Fitting an antibody to a bacterial mRNA interferase

Our starting design was an antibody Fv that sat against a bacterial mRNA interferase, using loops from both its heavy and light chains. Everything said here about structure and binding comes from computational prediction, and none of it was measured.

The target had this sequence: MKMKSDEPAEVRRGDILWINCDPSVGAEPRKTRTCLVVSNDLANRFGQAVTVIPTQRYSAERARRAYMVDLRGPRSDLPSARVANASMIMTYDRSRIAARAGRVSRETLRAVDSALALHLGIEAAREAG

The antibody began as: VH: QVELVQSGAEVKKPGESLKISCKGSGYNFKSSFIGWVRQAPGKGLEWMGEIFPELSNTEYSPSFQGQVTISADKSISTAYLQWSSLKASDTAMYYCARESTSISGLGYWGQGTLVTVSS VL: DIALTQPASVSGSPGQSITISCTGTSSDNGDIYDISWYQQHPGKAPKLMIYEVNKRASGVSNRFSGSKSGNTASLTISGLQAEDEADYYCSSIDDKTDLNVFGGGTKLTVL

Backbone model:
């Protein structure tokens, strides 16, 4: 039985999913990796794609790097201690989803939002609006 | 509480196959990484690799790629380390180990399985 | 790729403080890396003592402390006791491969 036949009925912002990232080019994520869903839930419910950022094993060194977000928390459901790379935003077709790996807390998502906004320059755009 | 319980000691001859096990309990086994560490007699610890049981997604250290097989049976919460043809140099203590979700260290270890390969 | 070098042995007398070093490469992006420390008594599984350079794992005595200066991490054991006699390993995550890497280990003898 293949994981695609068991695709989650609902993908939500803050879910951690195993995503088949191959084929990939250059600095793009490779292999099947854990990724954090950052697309909004309207898009997740009705779209054929999901927007994610990849996760890696946590280390203090990684957590100090620009756009890296510590995903640990008492309410987080993680496969191991993880950081997310908010500078590597990717949109994948839902057929690339292999399995669910966990979910982060609302507090963690707020930290992710800040990192995404910084990377994308949104704070400057919001100040102008 | 988290427990990792390994299969018993093994005495084998070169060329024989072997599969040792590590049963995890007290946590969500299929959705957590679990890995293997080798310690040859009188030597240090070596990371062999790990598996995510739900997908059987494995990652090996380069020196162990192609030398062993890491697998899991999520229905019985058990990880395996397997050789198709043992060598004398495979004589070692083997540990399964995992990190918690809150710290980046291997906080949980099995008791170890001694594998002795001799003619 | 990170490699971790430890002295083969250190020794001390009861009540002394001793330090075990762990030196890594700095080739990939600076002097800072994450280090864990493990204690292993003969015939037993390793036990996580220190993580993230200087944080004690649950249940670990405050006689154990960690620090780092440049590419060298240190485990310090104060008030040395006979039960501290064991092998000690440092460990880190290889930044490029995401794999665990262990140091060669240090045998601590309490005289």
């Amino acid at each position: 039985m293949k994981m695609k036949s068991d695709e989650p009925a609902e993908v939500r912002r803050g879910d951690i999913l195993w995503i088949n990232c191959d084929p990939s080019v250059g600095a793009e994520p490779r292999k099947t990796r854990t990724c954090l869903v950052v697309s909004n839930d309207l898009a997740n419910r009705f779209g054929q794609a999901v927007t994610v950022i990849p996760t890696q094993r946590y280390s203090a060194e990684r957590a100090r790097r620009a756009y890296m977000v510590d995903l640990r928390g008492p309410r987080s459901d993680l496969p191991s201690a993880r950081v997310a790379n908010a500078s590597m935003i990717m949109t994948y077709d839902r057929s690339r989803i292999a399995a669910r790996a966990g979910r982060v807390s609302r507090e963690t998502l707020r930290a992710v939002d800040s990192a995404l906004a910084l990377h994308l320059g949104i704070e400057a755009a919001r100040e102008a609006g | 509480q988290v427990e990792l319980v390994q299969s018993g000691a093994e005495v084998k001859k070169p060329g024989e196959s072997l599969k040792i096990s590590c049963k995890g309990s007290g946590y969500n086994f299929k959705s957590s990484f679990i890995g293997w560490v080798r310690q040859a007699p009188g030597k240090g610890l070596e990371w062999m690799g790990e598996i995510f049981p739900e997908l059987s997604n494995t990652e090996y250290s380069p020196s162990f790629q192609g030398q062993v097989t890491i697998s899991a049976d999520k229905s019985i919460s058990t990880a395996y380390l397997q050789w198709s043809s043992l060598k004398a140099s495979d004589t070692a203590m083997y540990y399964c180990a995992r990190e918690s979700t809150s710290i980046s260290g291997l906080g949980y270890w099995g008791q170890g399985t001694l594998v002795t390969v001799s003619s | 790729d990170i490699a971790l070098t430890q002295p083969a042995s250190v020794s001390g007398s009861p009540g002394q403080s001793i330090t075990i070093s762990c030196t890594g490469t700095s080739s990939d992006n600076g002097d800072i890396y994450d280090i864990s420390w493990y204690q292993q008594h003969p015939g037993k599984a390793p036990k996580l003592m220190i993580y993230e350079v200087n944080k004690r794992a649950s249940g670990v005595s405050n006689r154990f402390s960690g620090s780092k200066s440049g590419n060298t991490a240190s485990l310090t054991i104060s008030g040395l006791q006979a039960e501290d006699e064991a092998d000690y390993y440092c460990s880190s995550i290889d930044d490029k491969t995401d794999l665990n890497v262990f140091g060669g280990g240090t045998k601590l003898t309490v005289l």

Antibody residues carry H: or L: for the heavy or light chain, target residues have no prefix, and numbering runs sequentially along each chain. At one side of the interface, H:F33, H:F52, H:L55 and H:N57 gathered around the target's W18. Elsewhere, acidic side chains from both chains paired with the arginines R57, R62, R65 and R72. Each mutant was compared with the baseline, meaning the best design up to that point.

We began with L:D98L in CDR-L3. The aspartate lay against R57, hydrogen-bonded to it through its own backbone, and formed a salt bridge with R62. Introduced into the binder, the mutation gave a predicted affinity that was severely compromised. No reliable pose emerged, so there were no new contacts to inspect. Leucine is similar to aspartate in shape but uncharged, and probably left the arginines short of a partner.

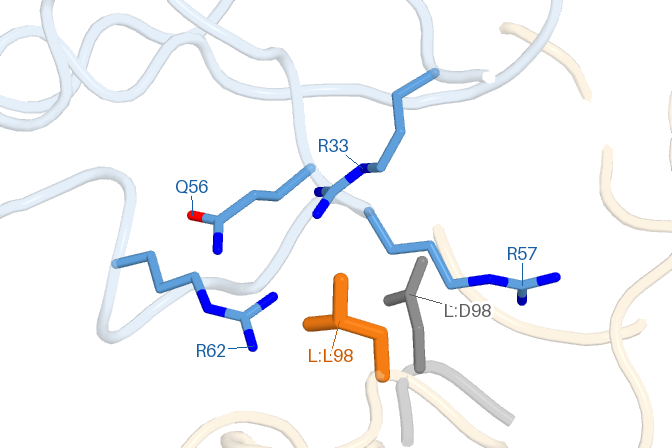
L:D98L is shown with R33, Q56, R57 and R62, the old side chain in gray, the new one in orange and the target residues in blue. The close-ups each come from a single predicted structure, whose polar contacts are dashed; the text goes by what most predictions agree on, which may be fewer bonds.

H:E99K reversed the charge of a CDR-H3 glutamate that formed a salt bridge with R57. The predicted binding outcome, with the baseline as the point of comparison, was a large loss. The antibody could not be placed with confidence, plausibly because lysine turned an attraction to R57 into a repulsion.

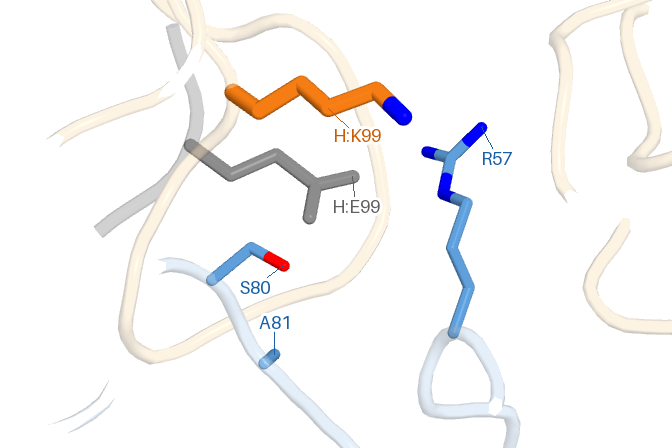
H:E99K is shown with the target's R57, S80 and A81.

H:F33Y/L:I32G added a hydroxyl to a CDR-H1 ring resting on W18 and P79, and removed a CDR-L1 side chain resting on R64. The computed outcome was a steep loss of binding, with no trustworthy pose. The hydroxyl might have fitted poorly, or glycine might have loosened its loop, but this mutant could not separate the two.

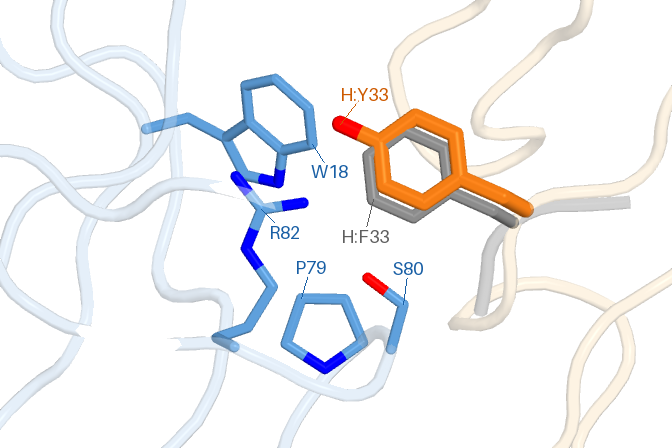
H:F33Y is shown with the target's W18, P79, S80 and R82.

H:E99Y/L:D34M replaced the glutamate paired with R57, along with a CDR-L1 aspartate that touched S59 and A60 and hydrogen-bonded to the A60 backbone. Swapping in the pair was predicted to leave a far weaker binder. No dependable complex was found. Both mutants lacking H:E99 had now fared badly, which suggested that R57 needed that acid, although the methionine may have contributed.

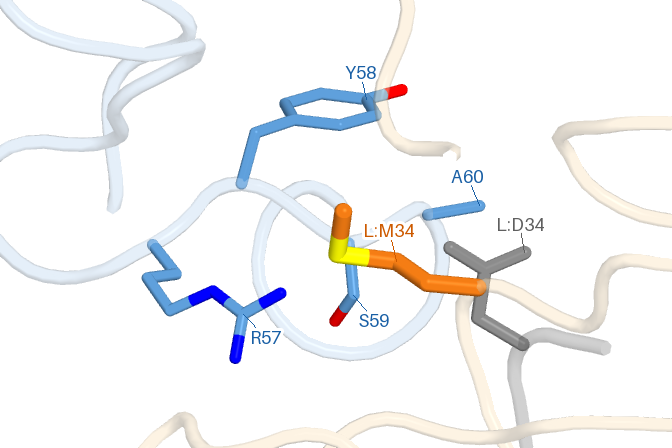
L:D34M, laid onto the earlier design's pose, is shown with the target's R57, Y58, S59 and A60.

L:N100F changed a CDR-L3 asparagine that hydrogen-bonded to R57. Once introduced, it gave an improved predicted affinity, and this mutant became the baseline. The phenylalanine lay against R57, which also gained a salt bridge from H:E50. Arginine's flat, charged end associates well with aromatic rings, so a ring and an additional acid probably served it better than the old hydrogen bond.

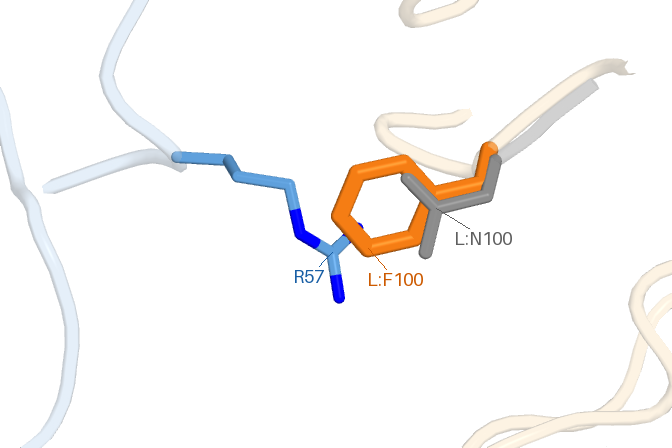
L:N100F is shown with the target's R57.

H:T101Q lengthened a CDR-H3 residue that only grazed R72 and the stretch from L78 to A81. Against the baseline, the computed binding outcome was a wash, and threonine stayed. Glutamine reached the backbones of S76 and L78 with hydrogen bonds and leaned on L78, while a salt bridge between H:E59 and K31 disappeared. The new bonds may only have repaid the cost of displacing water.

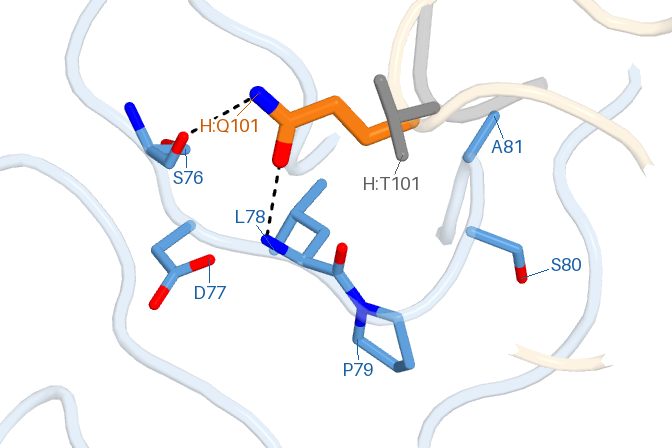
H:T101Q is shown with the target's loop from S76 to A81.

H:T101Q/H:S102I combined that mutation with one at the neighboring serine, whose backbone hydrogen-bonded to R72. The predicted outcome was a loss of binding. Glutamine made the same contacts as before, isoleucine kept the backbone bond, and H:F33 and L:Y33 gained contacts with P79 and E61, respectively. Since glutamine alone had been neutral, isoleucine was the likely cause, though the contacts did not explain why.

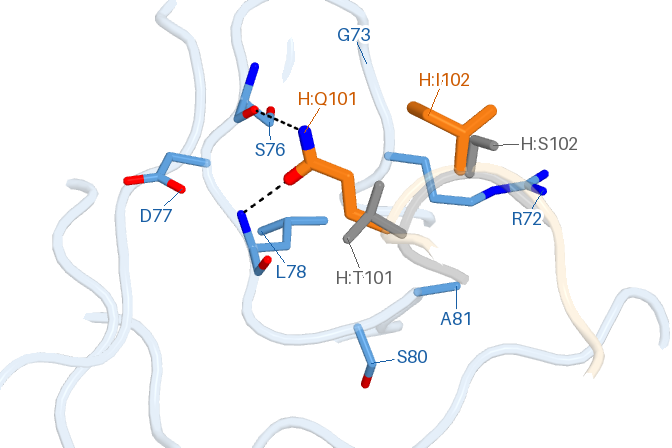
H:T101Q/H:S102I is shown with target residues including R72, G73, S76 and L78.

H:F52L/H:N57L placed two leucines in CDR-H2, where the phenylalanine had touched W18, P79 and A101, and the asparagine W18. Swapping them in left a much stronger predicted binder, which became the baseline. Both leucines met W18, and H:L57 also reached T32. H:N28 engaged S76 and H:F33 formed a backbone hydrogen bond with P79, while some contacts with A98, R72 and Y58 fell away. The pair probably made a better-fitting nonpolar surface for the tryptophan, but neither mutation could be credited alone.

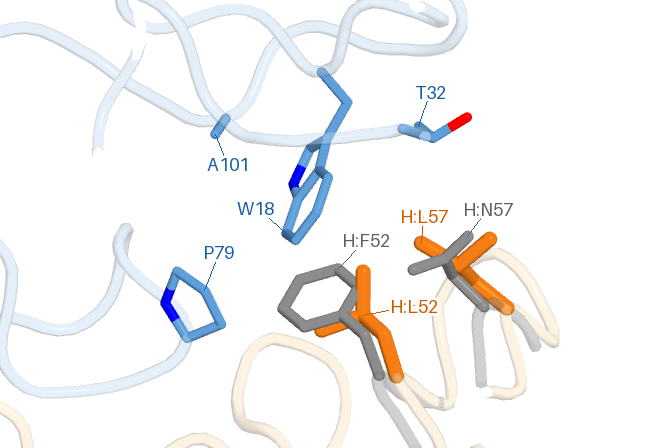
H:F52L/H:N57L is shown with the target's W18, T32, P79 and A101.

H:L55Y/L:F100W enlarged a leucine that sat on W18 and the phenylalanine that sat on R57. Together they gave a badly compromised predicted affinity. Tryptophan still met R57, but tyrosine left W18 for A99 and the backbone of R100. The pose shifted, making some new contacts and separating H:N28 from S76. One or both side chains were presumably too bulky for the earlier fit.

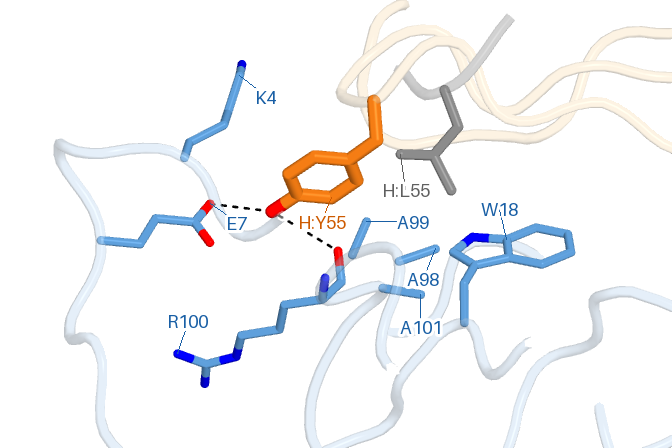
H:L55Y is shown with target residues including W18, A98, A99, R100 and A101.

H:E54R/H:S104P changed a CDR-H2 glutamate with no lasting target contact and a CDR-H3 serine that just brushed Y58 and A81. Relative to the baseline, the modelled binding outcome was a gain, and both mutations were carried forward. Arginine hydrogen-bonded to the R100 backbone, and proline nestled against Y58 and A81. Either contact might have been responsible, and proline may also have stiffened its loop.

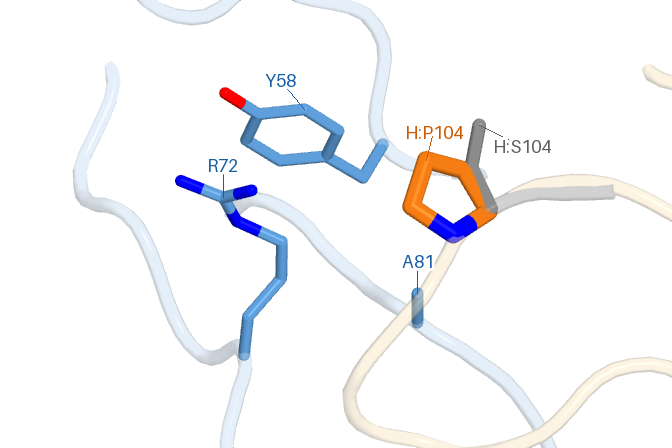
H:S104P is shown with the target's Y58, R72 and A81.

H:F33Y/L:Y33G altered the heavy-chain ring on W18 and P79 and removed a light-chain ring lying on E61 and R62. The computed outcome was no real change in binding, so the baseline stood. The new tyrosine kept the phenylalanine's contacts and added R57, while glycine made no steady contact and L:D31 came near the like-charged E61. Opposing effects could have cancelled, but the result hinted that L:I32G had been the problem when H:F33Y was first tried.

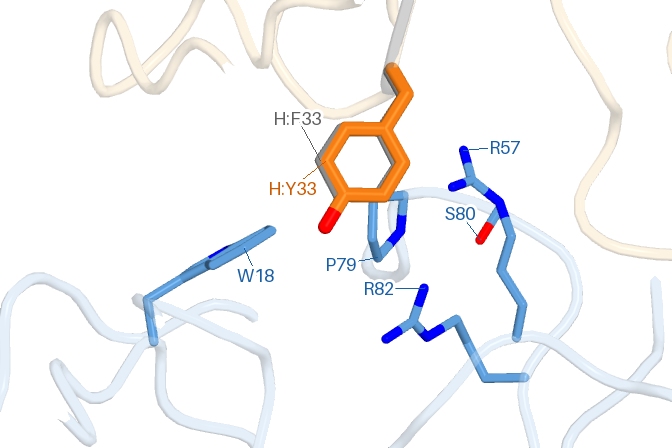
H:F33Y is shown with the target's W18, R57, P79, S80 and R82.

H:S31N/H:L57F replaced a CDR-H1 serine that skimmed S76, L78 and P79, and the leucine on W18 and T32. Swapping these in was predicted to leave a weaker binder. Asparagine hydrogen-bonded to the S76 backbone, while phenylalanine lay on K31 and T32 and no longer on W18. Giving up the tryptophan may have cost more than the new contacts returned.

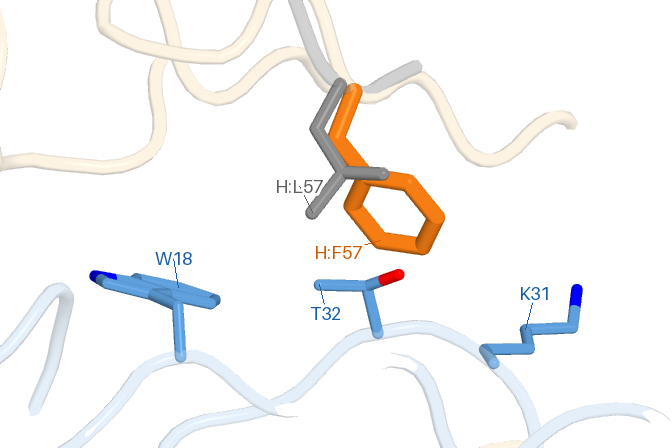
H:L57F is shown with the target's W18, K31 and T32.

H:E59W changed the CDR-H2 glutamate that lay along K31 and paired with its charge. Introduced into the binder, it gave a reduced predicted affinity. The new ring touched W18 and K31, but H:L57 lost its hold on W18. The salt bridge had vanished harmlessly with H:T101Q, so crowding of the leucine seemed the likelier explanation.

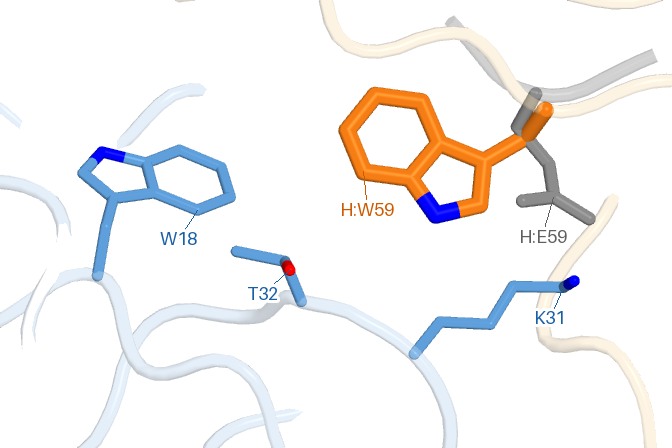
H:E59W is shown with the target's W18, K31 and T32.

L:D34P/L:D95S removed two acids, the first touching S59 and A60, the second salt-bridged to R62. Compared with the baseline, predicted binding was a wash, and neither mutation was kept. Proline had no persistent contact, serine hydrogen-bonded to R62 through its own backbone, and the H:E59 bridge to K31 was lost. Perhaps L:D98 supplied enough negative charge for R62.

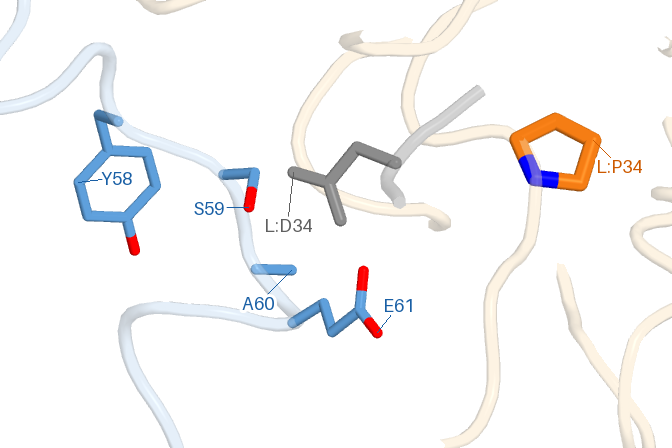
L:D34P is shown with the target's Y58, S59, A60 and E61.

L:T97K replaced a CDR-L3 threonine whose backbone hydrogen-bonded to K31. The predicted outcome was no appreciable change in binding, and threonine remained. Lysine scarcely met K31, and L:D98 lost its hydrogen bonds with R57. Those bonds therefore looked dispensable, suggesting that L:D98 mattered more for its charge.

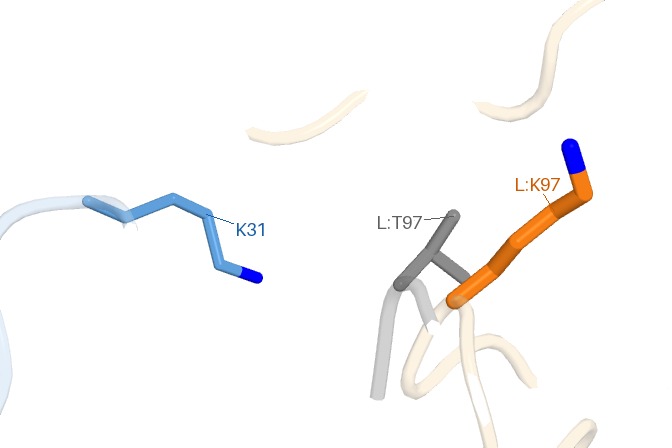
L:T97K is shown with the target's K31.

H:L55I/H:S100N changed the leucine on W18 and A99, and a CDR-H3 serine bonded backbone to backbone with A81. Swapping in the pair left a much weaker binder in the prediction. Asparagine preserved the backbone bond, isoleucine touched W18 but not A99, and H:N28 let go of S76. Isoleucine's branching near the backbone or asparagine's extra bulk may have disturbed the loops, though these modest contact changes hardly explained so large a drop.

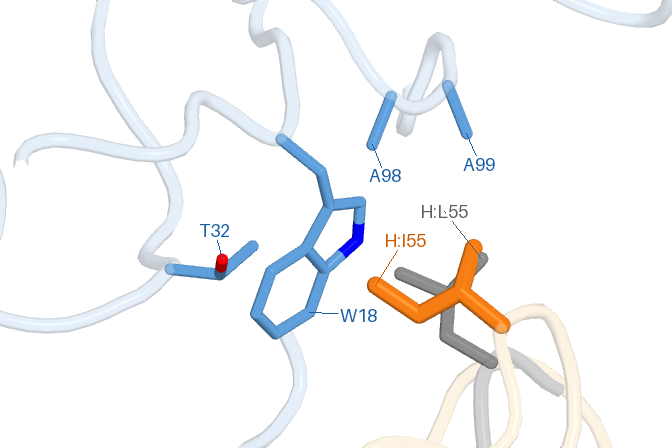
H:L55I is shown with the target's W18, T32, A98 and A99.

The best design overall carried H:F52L/H:E54R/H:N57L/H:S104P/L:N100F and was predicted to bind far better than the starting antibody.

Its sequence was: VH: QVELVQSGAEVKKPGESLKISCKGSGYNFKSSFIGWVRQAPGKGLEWMGEILPRLSLTEYSPSFQGQVTISADKSISTAYLQWSSLKASDTAMYYCARESTSIPGLGYWGQGTLVTVSS VL: DIALTQPASVSGSPGQSITISCTGTSSDNGDIYDISWYQQHPGKAPKLMIYEVNKRASGVSNRFSGSKSGNTASLTISGLQAEDEADYYCSSIDDKTDLFVFGGGTKLTVL

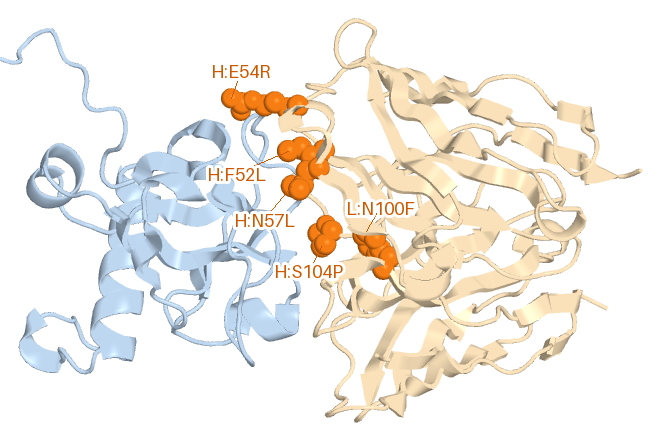
The whole final complex is shown with the target in pale blue, the binder in pale orange and the side chains that differ from the start as orange spheres.

So what did this target want from a binder? Around W18, the predictions favored medium-sized nonpolar side chains, namely H:L52, H:L55 and H:L57, beside the ring of H:F33. Around R57 and R62, they favored the acids H:E99 and L:D98, with the aromatic L:F100 against R57. They also favored H:R54 and H:P104 as a pair, one reaching the R100 backbone and the other fitting against Y58 and A81.

The predictions argued against removing either of those acids, against crowding W18 with larger rings in place of H:L55, H:L57 or H:E59, and probably against isoleucine in place of H:S102. H:L55I, H:S100N, L:I32G and L:F100W also deserved caution, although, like several other mutations, they were tested only in pairs. There was more latitude at H:T101, L:Y33, L:D34, L:D95 and L:T97. Extra hydrogen bonds did not reliably improve predicted binding, which seemed to depend most on a close fit around the tryptophan and well-placed negative charge beside the arginines.